Antibody Fv design against a Lacticaseibacillus AbiEii/AbiGii family protein

The target is a nucleotidyl transferase AbiEii/AbiGii toxin family protein from Lacticaseibacillus.

Target sequence: MVMAYNVETILAEKLESMVARKDLNTRLKDYYDLYLFDKVQIQNINSKTLKAALLATAKLRGTEGSLSSYTATIETLRTDTTLRSLWLKYQERNEYARGIEYAATCDAALDLVNAIGLP

Starting Fv, numbered sequentially along each chain: VH: QVQLVESGGGVVQPGRSLRLSCAASGFTFSNYYMHWVRQAPGKGLEWVAIIRHDGSEKYYADSVKGRFTISRDNSKNTLHLQMNSLRAEDTAIYYCARGKGESSPFGGAFAMDVWGQGTTVTVSS VL: QSVLTQPPSVSEAPRQRVTISCSGSSSNIEDHLVNWYQQFPGKAPKLLIYYDDDRPSGVSDRFSGSKSGTSASLAISGLQSEDEAYYYCAALDDSLNGLVFGGGTKLTVL

Predicted structure:
Amino acid sequence: MVMAYNVETILAEKLESMVARKDLNTRLKDYYDLYLFDKVQIQNINSKTLKAALLATAKLRGTEGSLSSYTATIETLRTDTTLRSLWLKYQERNEYARGIEYAATCDAALDLVNAIGLP
Amino acid sequence: QVQLVESGGGVVQPGRSLRLSCAASGFTFSNYYMHWVRQAPGKGLEWVAIIRHDGSEKYYADSVKGRFTISRDNSKNTLHLQMNSLRAEDTAIYYCARGKGESSPFGGAFAMDVWGQGTTVTVSS
Amino acid sequence: QSVLTQPPSVSEAPRQRVTISCSGSSSNIEDHLVNWYQQFPGKAPKLLIYYDDDRPSGVSDRFSGSKSGTSASLAISGLQSEDEAYYYCAALDDSLNGLVFGGGTKLTVL
């Protein structure tokens, strides 16, 4: 199966990287990108396509077991003090991110997860 | 007081196996990500592997993937590296290292704030 | 060979300032945290700078880290003979799905 490179595939990869694959969860650019897509693109995002892309990404990366805990994991990330401090550094270096609260980036990720209805 | 002590190095022939151990003391071992890092004679540092504080996730450098296994026993405060199918290029000093921060986010744990003195592995015919 | 490029050596007179560069890409330095390690001959590495520009407790403020785009720098001011060592940058890399060290830089204090 060949997945077209589309918004849903991009979002699925970023969500999976942030939540399930922990190896990239300090890549603050992904938090900003999720926020931006949620603010601009949420109404254009096909829930069925996003869910399918996420399942395919998780299968490819071997993280299917984490799918049922995405909401709980994002809530834990939301209150992490190390990540909040790193977000402040990211904002200092990137003017386009100034004024966006760290918690808002996590809330954007929750919006996307809620839109697809993971178990 | 905070201390990591490696052991289990030695001289082995290519294709053989070796198991390294790292004894941790002076901190709550079960709260920290742990790493193995190696350094070939006269060369720079090469990251080998990381294991999550509860042992649930493990990641490896491509050069060792499929041959080496990182593990931990939190009840004994020990970290291990099982090295199978050893090759000449695995010859190095192997360091045990602690990732910074209790229950740190993964990417933050790649700041390694405590190191052992290393144990030497020589793979030679 | 390493995707993080450091000069093999740098040298400077005592009490002067030196910088050590670490050049990478968008898949590592730009998007990930950069850490720096100091290693004296025959000794284990020591964390010198973490999270791009933070200093661990006990590290002199003569050492500072910075990052811009795909490059990171370690600056050492007020050079002292005890600063002679190897210095390594390190960062996660998306392509390697793991940590990469730079090749290391030998600092000589003239």

All structures and effects on binding are a prediction model's presumably reasonable guesses, not measurements.

1. Light H32I/N97E is predicted to bind far more weakly than the starting design, which remains the incumbent. Light H32 in CDR-L1 rests against target R27, while light N97 in CDR-L3 grazes target R21 and D23. The substitutions remove a polar ring and add an acid near a site of mixed charge, but the variant cannot be placed reliably, so the cause is unclear.

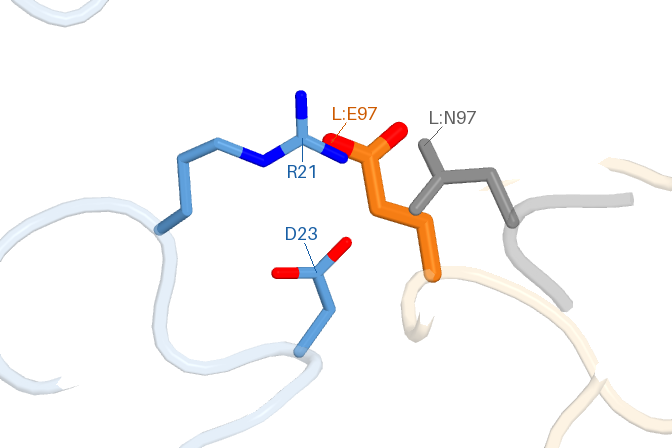
Light N97E laid onto the earlier pose, with the old side chain in gray, the new one in orange and target R21 and D23 in blue. In every panel, a dashed line is a polar contact in that particular model; the text goes by what most predictions agree on, which may be fewer bonds.

2. With light Y51D/D54N/D94W, predicted affinity falls sharply. In the incumbent, light Y51 lies against target L86, and light D54 and D94 form salt bridges with target K89 and R27, respectively. The variant's position is uncertain, but removing those acids while putting a charge beside a leucine is plausibly costly.

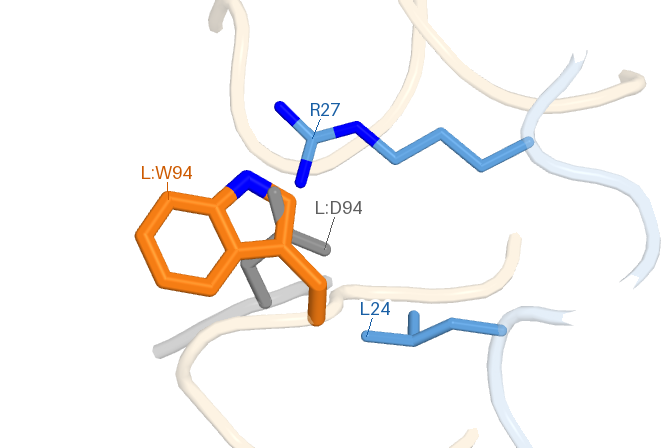
Light D94W laid onto the earlier pose, with target L24 and R27.

3. Heavy G108K with light D53Y/D94E is predicted to bind much worse. Heavy G108 in CDR-H3 skims target T26, where a lysine may not fit. Tyrosine cannot replace the salt bridges from light D53 to target K89 and R93, and glutamate lengthens the acid facing target R27. No dependable complex emerges to distinguish these explanations.

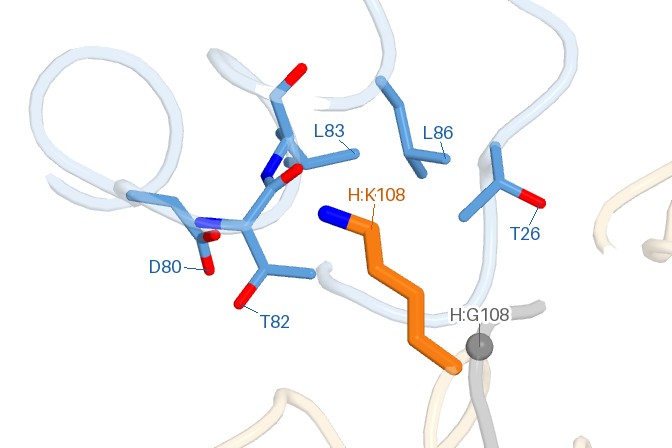
Heavy G108K with target T26, D80, T82, L83 and L86.

4. Predicted affinity falls with light Y51H/D94S/N97I, and the starting design stays. Histidine offers target L86 a smaller, more polar ring, serine lacks the charge that pairs with target R27, and isoleucine brings a nonpolar group near target R21 and D23. Any of these could matter, since the new contacts cannot be assigned reliably.

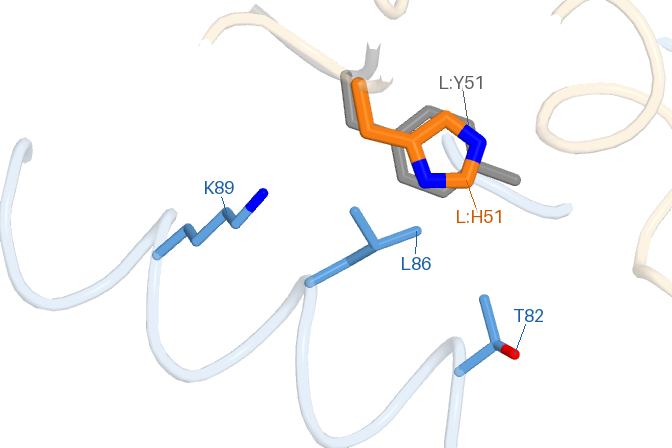
Light Y51H with target T82, L86 and K89.

5. Light D31Y/H32D/Y51V is predicted to bind more tightly and becomes the incumbent. Light Y31 trades a salt bridge with target R27 for packing against R27 and K29, whose long side chains suit an aromatic face. Light D32 retains contact with target R27 and adds a hydrogen bond to T26. Light V51 fits against target L86 and K89, keeping the backbone hydrogen bond to K89. The Fv also shifts: heavy Y33 and R52 gain a hydrogen bond and a salt bridge, respectively, to target D23, and heavy Y59 bonds to the backbone of target A20. Heavy P105 loses its packing with target T82 and L83, and light D94 its salt bridge to target R27. The benefit may owe as much to this shift as to any one side chain.

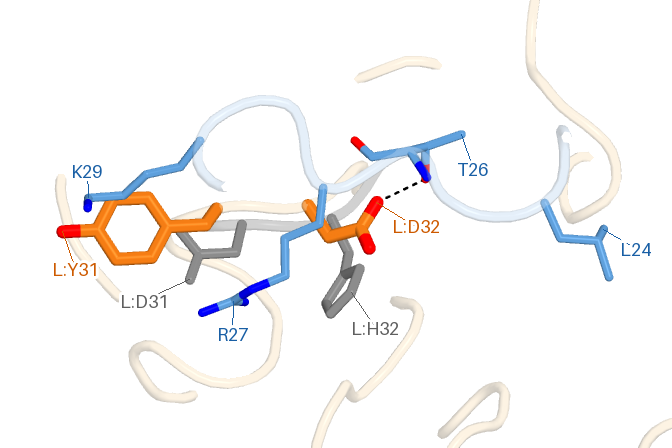
Light D31Y/H32D with target L24, T26, R27 and K29.

6. Light S26A/D52S lowers predicted affinity steeply, and the variant has no trustworthy placement. The incumbent's hydrogen bond from light S26 to target R27 involves backbone, so alanine might preserve it. Serine cannot preserve the salt bridge from light D52 to target R93, making that the likelier loss.

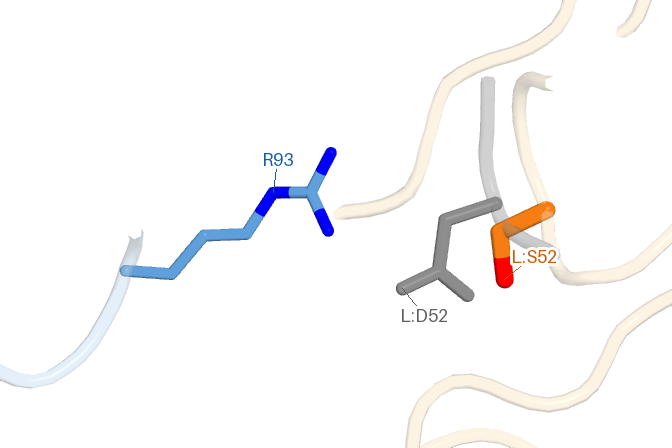
Light D52S with target R93.

7. Heavy E102L with light L92F is predicted to bind far better, and both substitutions pass into the new incumbent. Light L92 in CDR-L3 only brushes target L24 and T26, whereas phenylalanine reaches target R21, an arginine that can pair favorably with a ring. Heavy position 102 in CDR-H3 makes no persistent contact before or after. The ring is the visible explanation, though an indirect benefit from removing the glutamate remains possible.

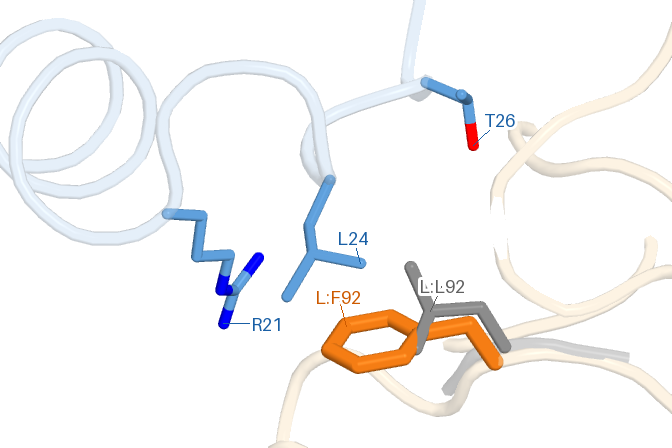
Light L92F with target R21, L24 and T26.

8. For heavy Y59W with light F92E, predicted affinity drops sharply. Tryptophan contacts target R21 and L24 but loses the tyrosine's hydrogen bond to the target A20 backbone. Light E92 replaces ring packing with a salt bridge to target R21, while light D94 loses its own bridge to that residue. The new acid may simply compete for an arginine that already has a partner.

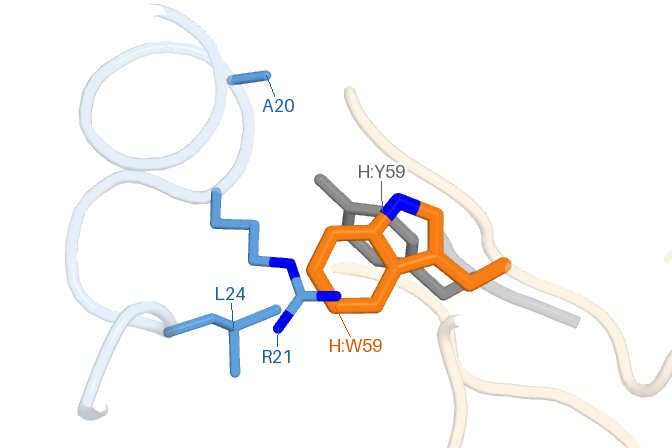
Heavy Y59W with target A20, R21 and L24.

9. Heavy Y33A/S103A with light V51Y is predicted to bind much more weakly. Trimming heavy Y33 in CDR-H1 removes its hydrogen bond to target D23 and its packing against D23 and L24. The restored light Y51 touches target L86 but lacks the valine's contact with K89. Heavy position 103 has no lasting contact either way, so the other changes are the stronger suspects.

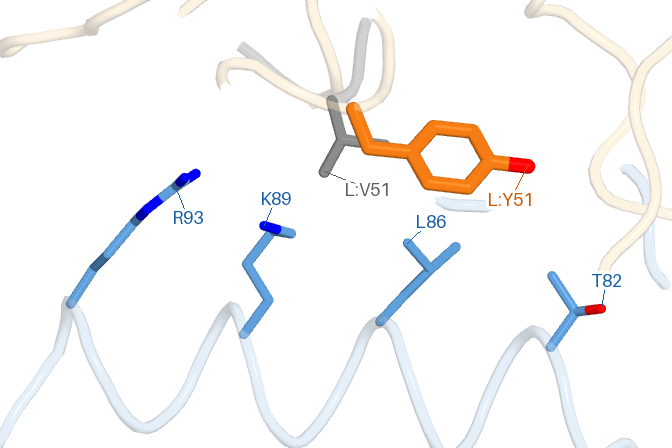
Light V51Y with target T82, L86, K89 and R93.

10. Heavy I50V/S103G leaves predicted affinity about the same and is not carried forward. Either side chain at heavy position 50 only grazes target L24, and heavy G103 just reaches target T81. Heavy E57 and Y59 gain packing with target K22 and R21, respectively, without evident benefit. Both substituted positions seem to tolerate modest trimming.

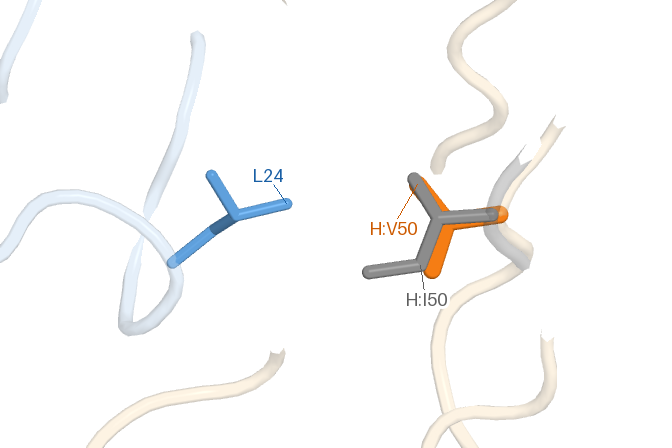
Heavy I50V with target L24.

11. Heavy S103G with light Y31D/D32N is predicted to bind far worse. Light D31 and D94 regain salt bridges to target R27, and heavy G103 makes a backbone hydrogen bond to target T81. However, the ring's contact with target K29 disappears, and light N32 loses the bond to target T26 and most contact with R27. Backbone hydrogen bonds from light S26 and D94 also go. Since heavy S103G is tolerated in variant 10, the light pair is probably responsible, despite the added salt bridges.

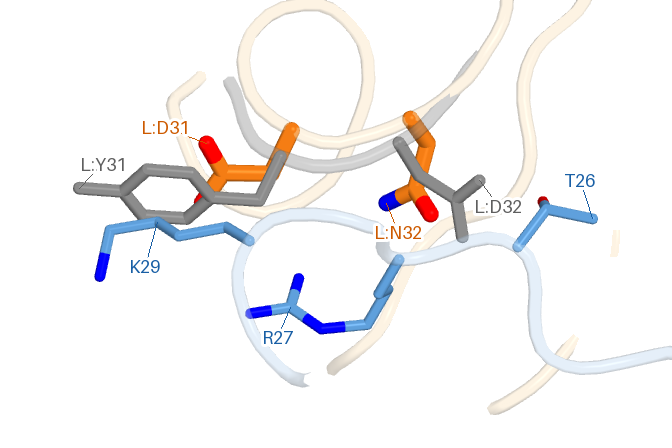
Light Y31D/D32N with target T26, R27 and K29.

12. Combining heavy Y33G with light Y31E/D52R brings a large fall in predicted affinity. The tyrosines facing target D23 and R27 are removed, and a positive charge replaces the acid paired with target R93. Lost packing and repulsion are both plausible, although the modelled complex is too uncertain to show either.

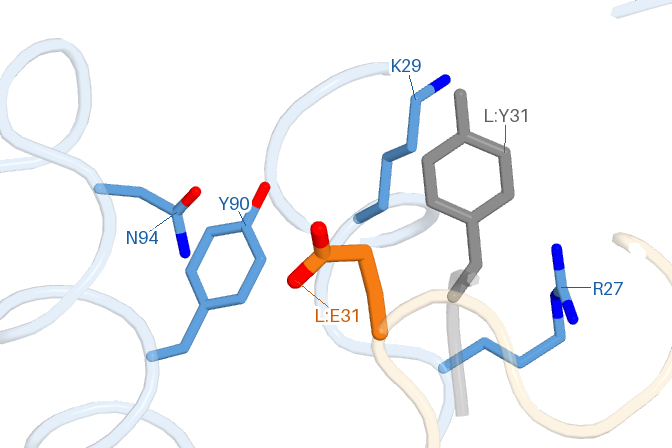
Light Y31E with target R27, K29, Y90 and N94.

13. Heavy S104T with light L33T/D52Y is predicted to bind more weakly. Heavy T104 keeps the backbone hydrogen bond to target T82. Light T33 only skims target T26 and L86, where leucine sits snugly, and light Y52 lies along target K89 and R93 without the former salt bridge. The cost probably comes from the light chain.

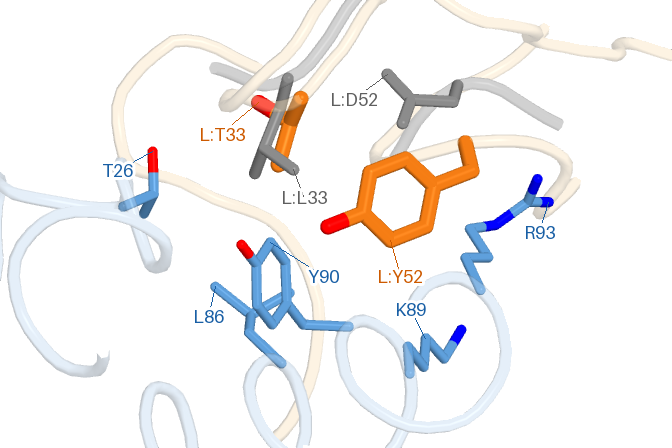
Light L33T/D52Y with target T26, L86, K89, Y90 and R93.

14. With heavy Y59A and light N97I, predicted affinity falls far below the incumbent's. Alanine gives up both the hydrogen bond to the target A20 backbone and the contact with L24. Isoleucine cannot reproduce the asparagine's hydrogen bond to target R21. Either loss may be important.

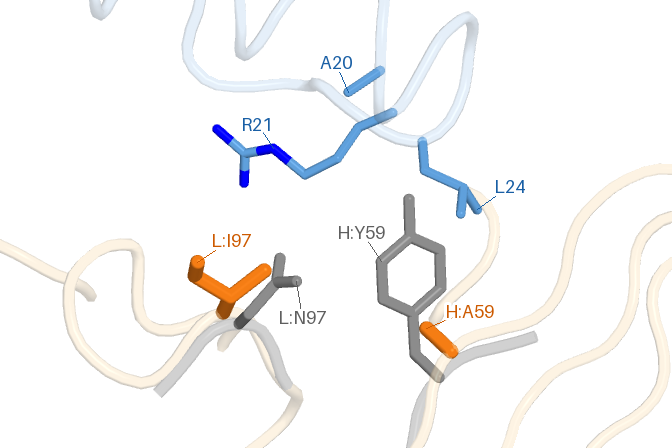
Heavy Y59A and light N97I with target A20, R21 and L24.

15. Heavy S104A with light D32E/D52R is predicted to bind much worse, and its orientation is unresolved. Alanine could in principle keep the backbone bond to target T82. The longer light E32 may fit poorly against target T26, while light R52 again sets a positive charge where target R93 had an acidic partner.

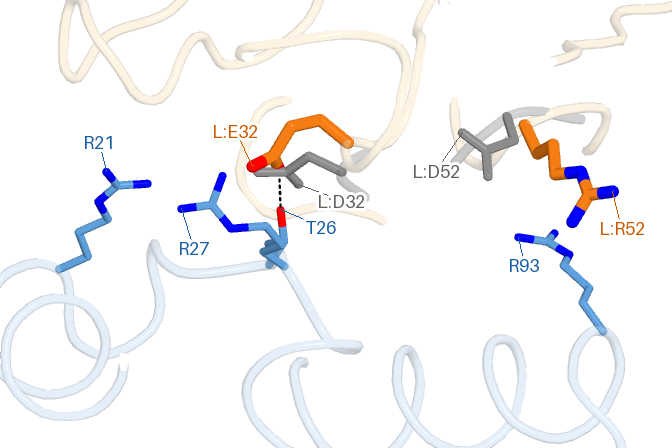
Light D32E/D52R with target R21, T26, R27 and R93.

16. Heavy R52W/S103G/P105L greatly reduces predicted affinity. Heavy W52 in CDR-H2 contacts target L24 but forfeits the salt bridge to D23, and heavy Y33 loses its packing against that aspartate. Heavy L105 brushes target T82 in place of the proline's backbone hydrogen bond to S85. Heavy G103 has no stable contact and is tolerated in variant 10, which points to the other substitutions.

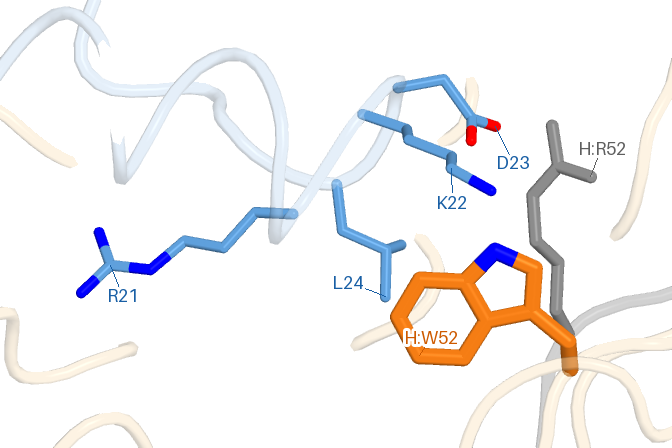
Heavy R52W with target R21, K22, D23 and L24.

The best design is variant 7, which carries heavy E102L and light D31Y/H32D/Y51V/L92F. It is predicted to bind far more tightly than the start, with a confidently modelled interface.

Final sequence: VH: QVQLVESGGGVVQPGRSLRLSCAASGFTFSNYYMHWVRQAPGKGLEWVAIIRHDGSEKYYADSVKGRFTISRDNSKNTLHLQMNSLRAEDTAIYYCARGKGLSSPFGGAFAMDVWGQGTTVTVSS VL: QSVLTQPPSVSEAPRQRVTISCSGSSSNIEYDLVNWYQQFPGKAPKLLIYVDDDRPSGVSDRFSGSKSGTSASLAISGLQSEDEAYYYCAAFDDSLNGLVFGGGTKLTVL

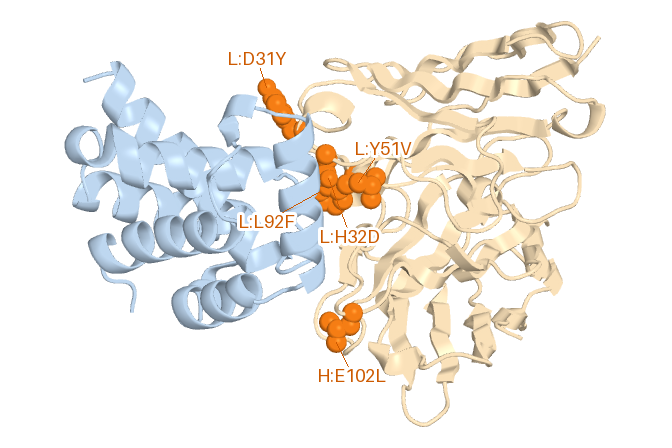
The final complex, with the target in pale blue, the binder in pale orange and side chains that differ from the start as orange spheres.

The predictions favor aromatic packing and well-placed polar groups along target A20 to K29. Heavy Y33 and R52 supply a hydroxyl and a positive charge to target D23, heavy E57 pairs with target K22, and heavy Y59 bonds to the target A20 backbone. The rings of heavy Y33, Y59 and F110 cover target L24. Target R21 takes a ring, an acid and an amide from light F92, D94 and N97. Around target T26, R27 and K29, the favored pair is a tyrosine at light 31 and an aspartate at light 32.

Along the target helix bearing L86, K89 and R93, the predictions favor aliphatic light L33 and V51 against the leucine, and acidic light D52, D53 and D54 against the basic residues. Heavy S104 and P105 add backbone hydrogen bonds to target T82 and S85.

They disfavor neutralizing or reversing that acidic patch, shrinking the interface tyrosines, replacing heavy R52 or Y59 with tryptophan, and exchanging the rings at light 31 or 92 for acids merely because an arginine is near. Every variant combines substitutions, so these preferences at individual positions remain inferences.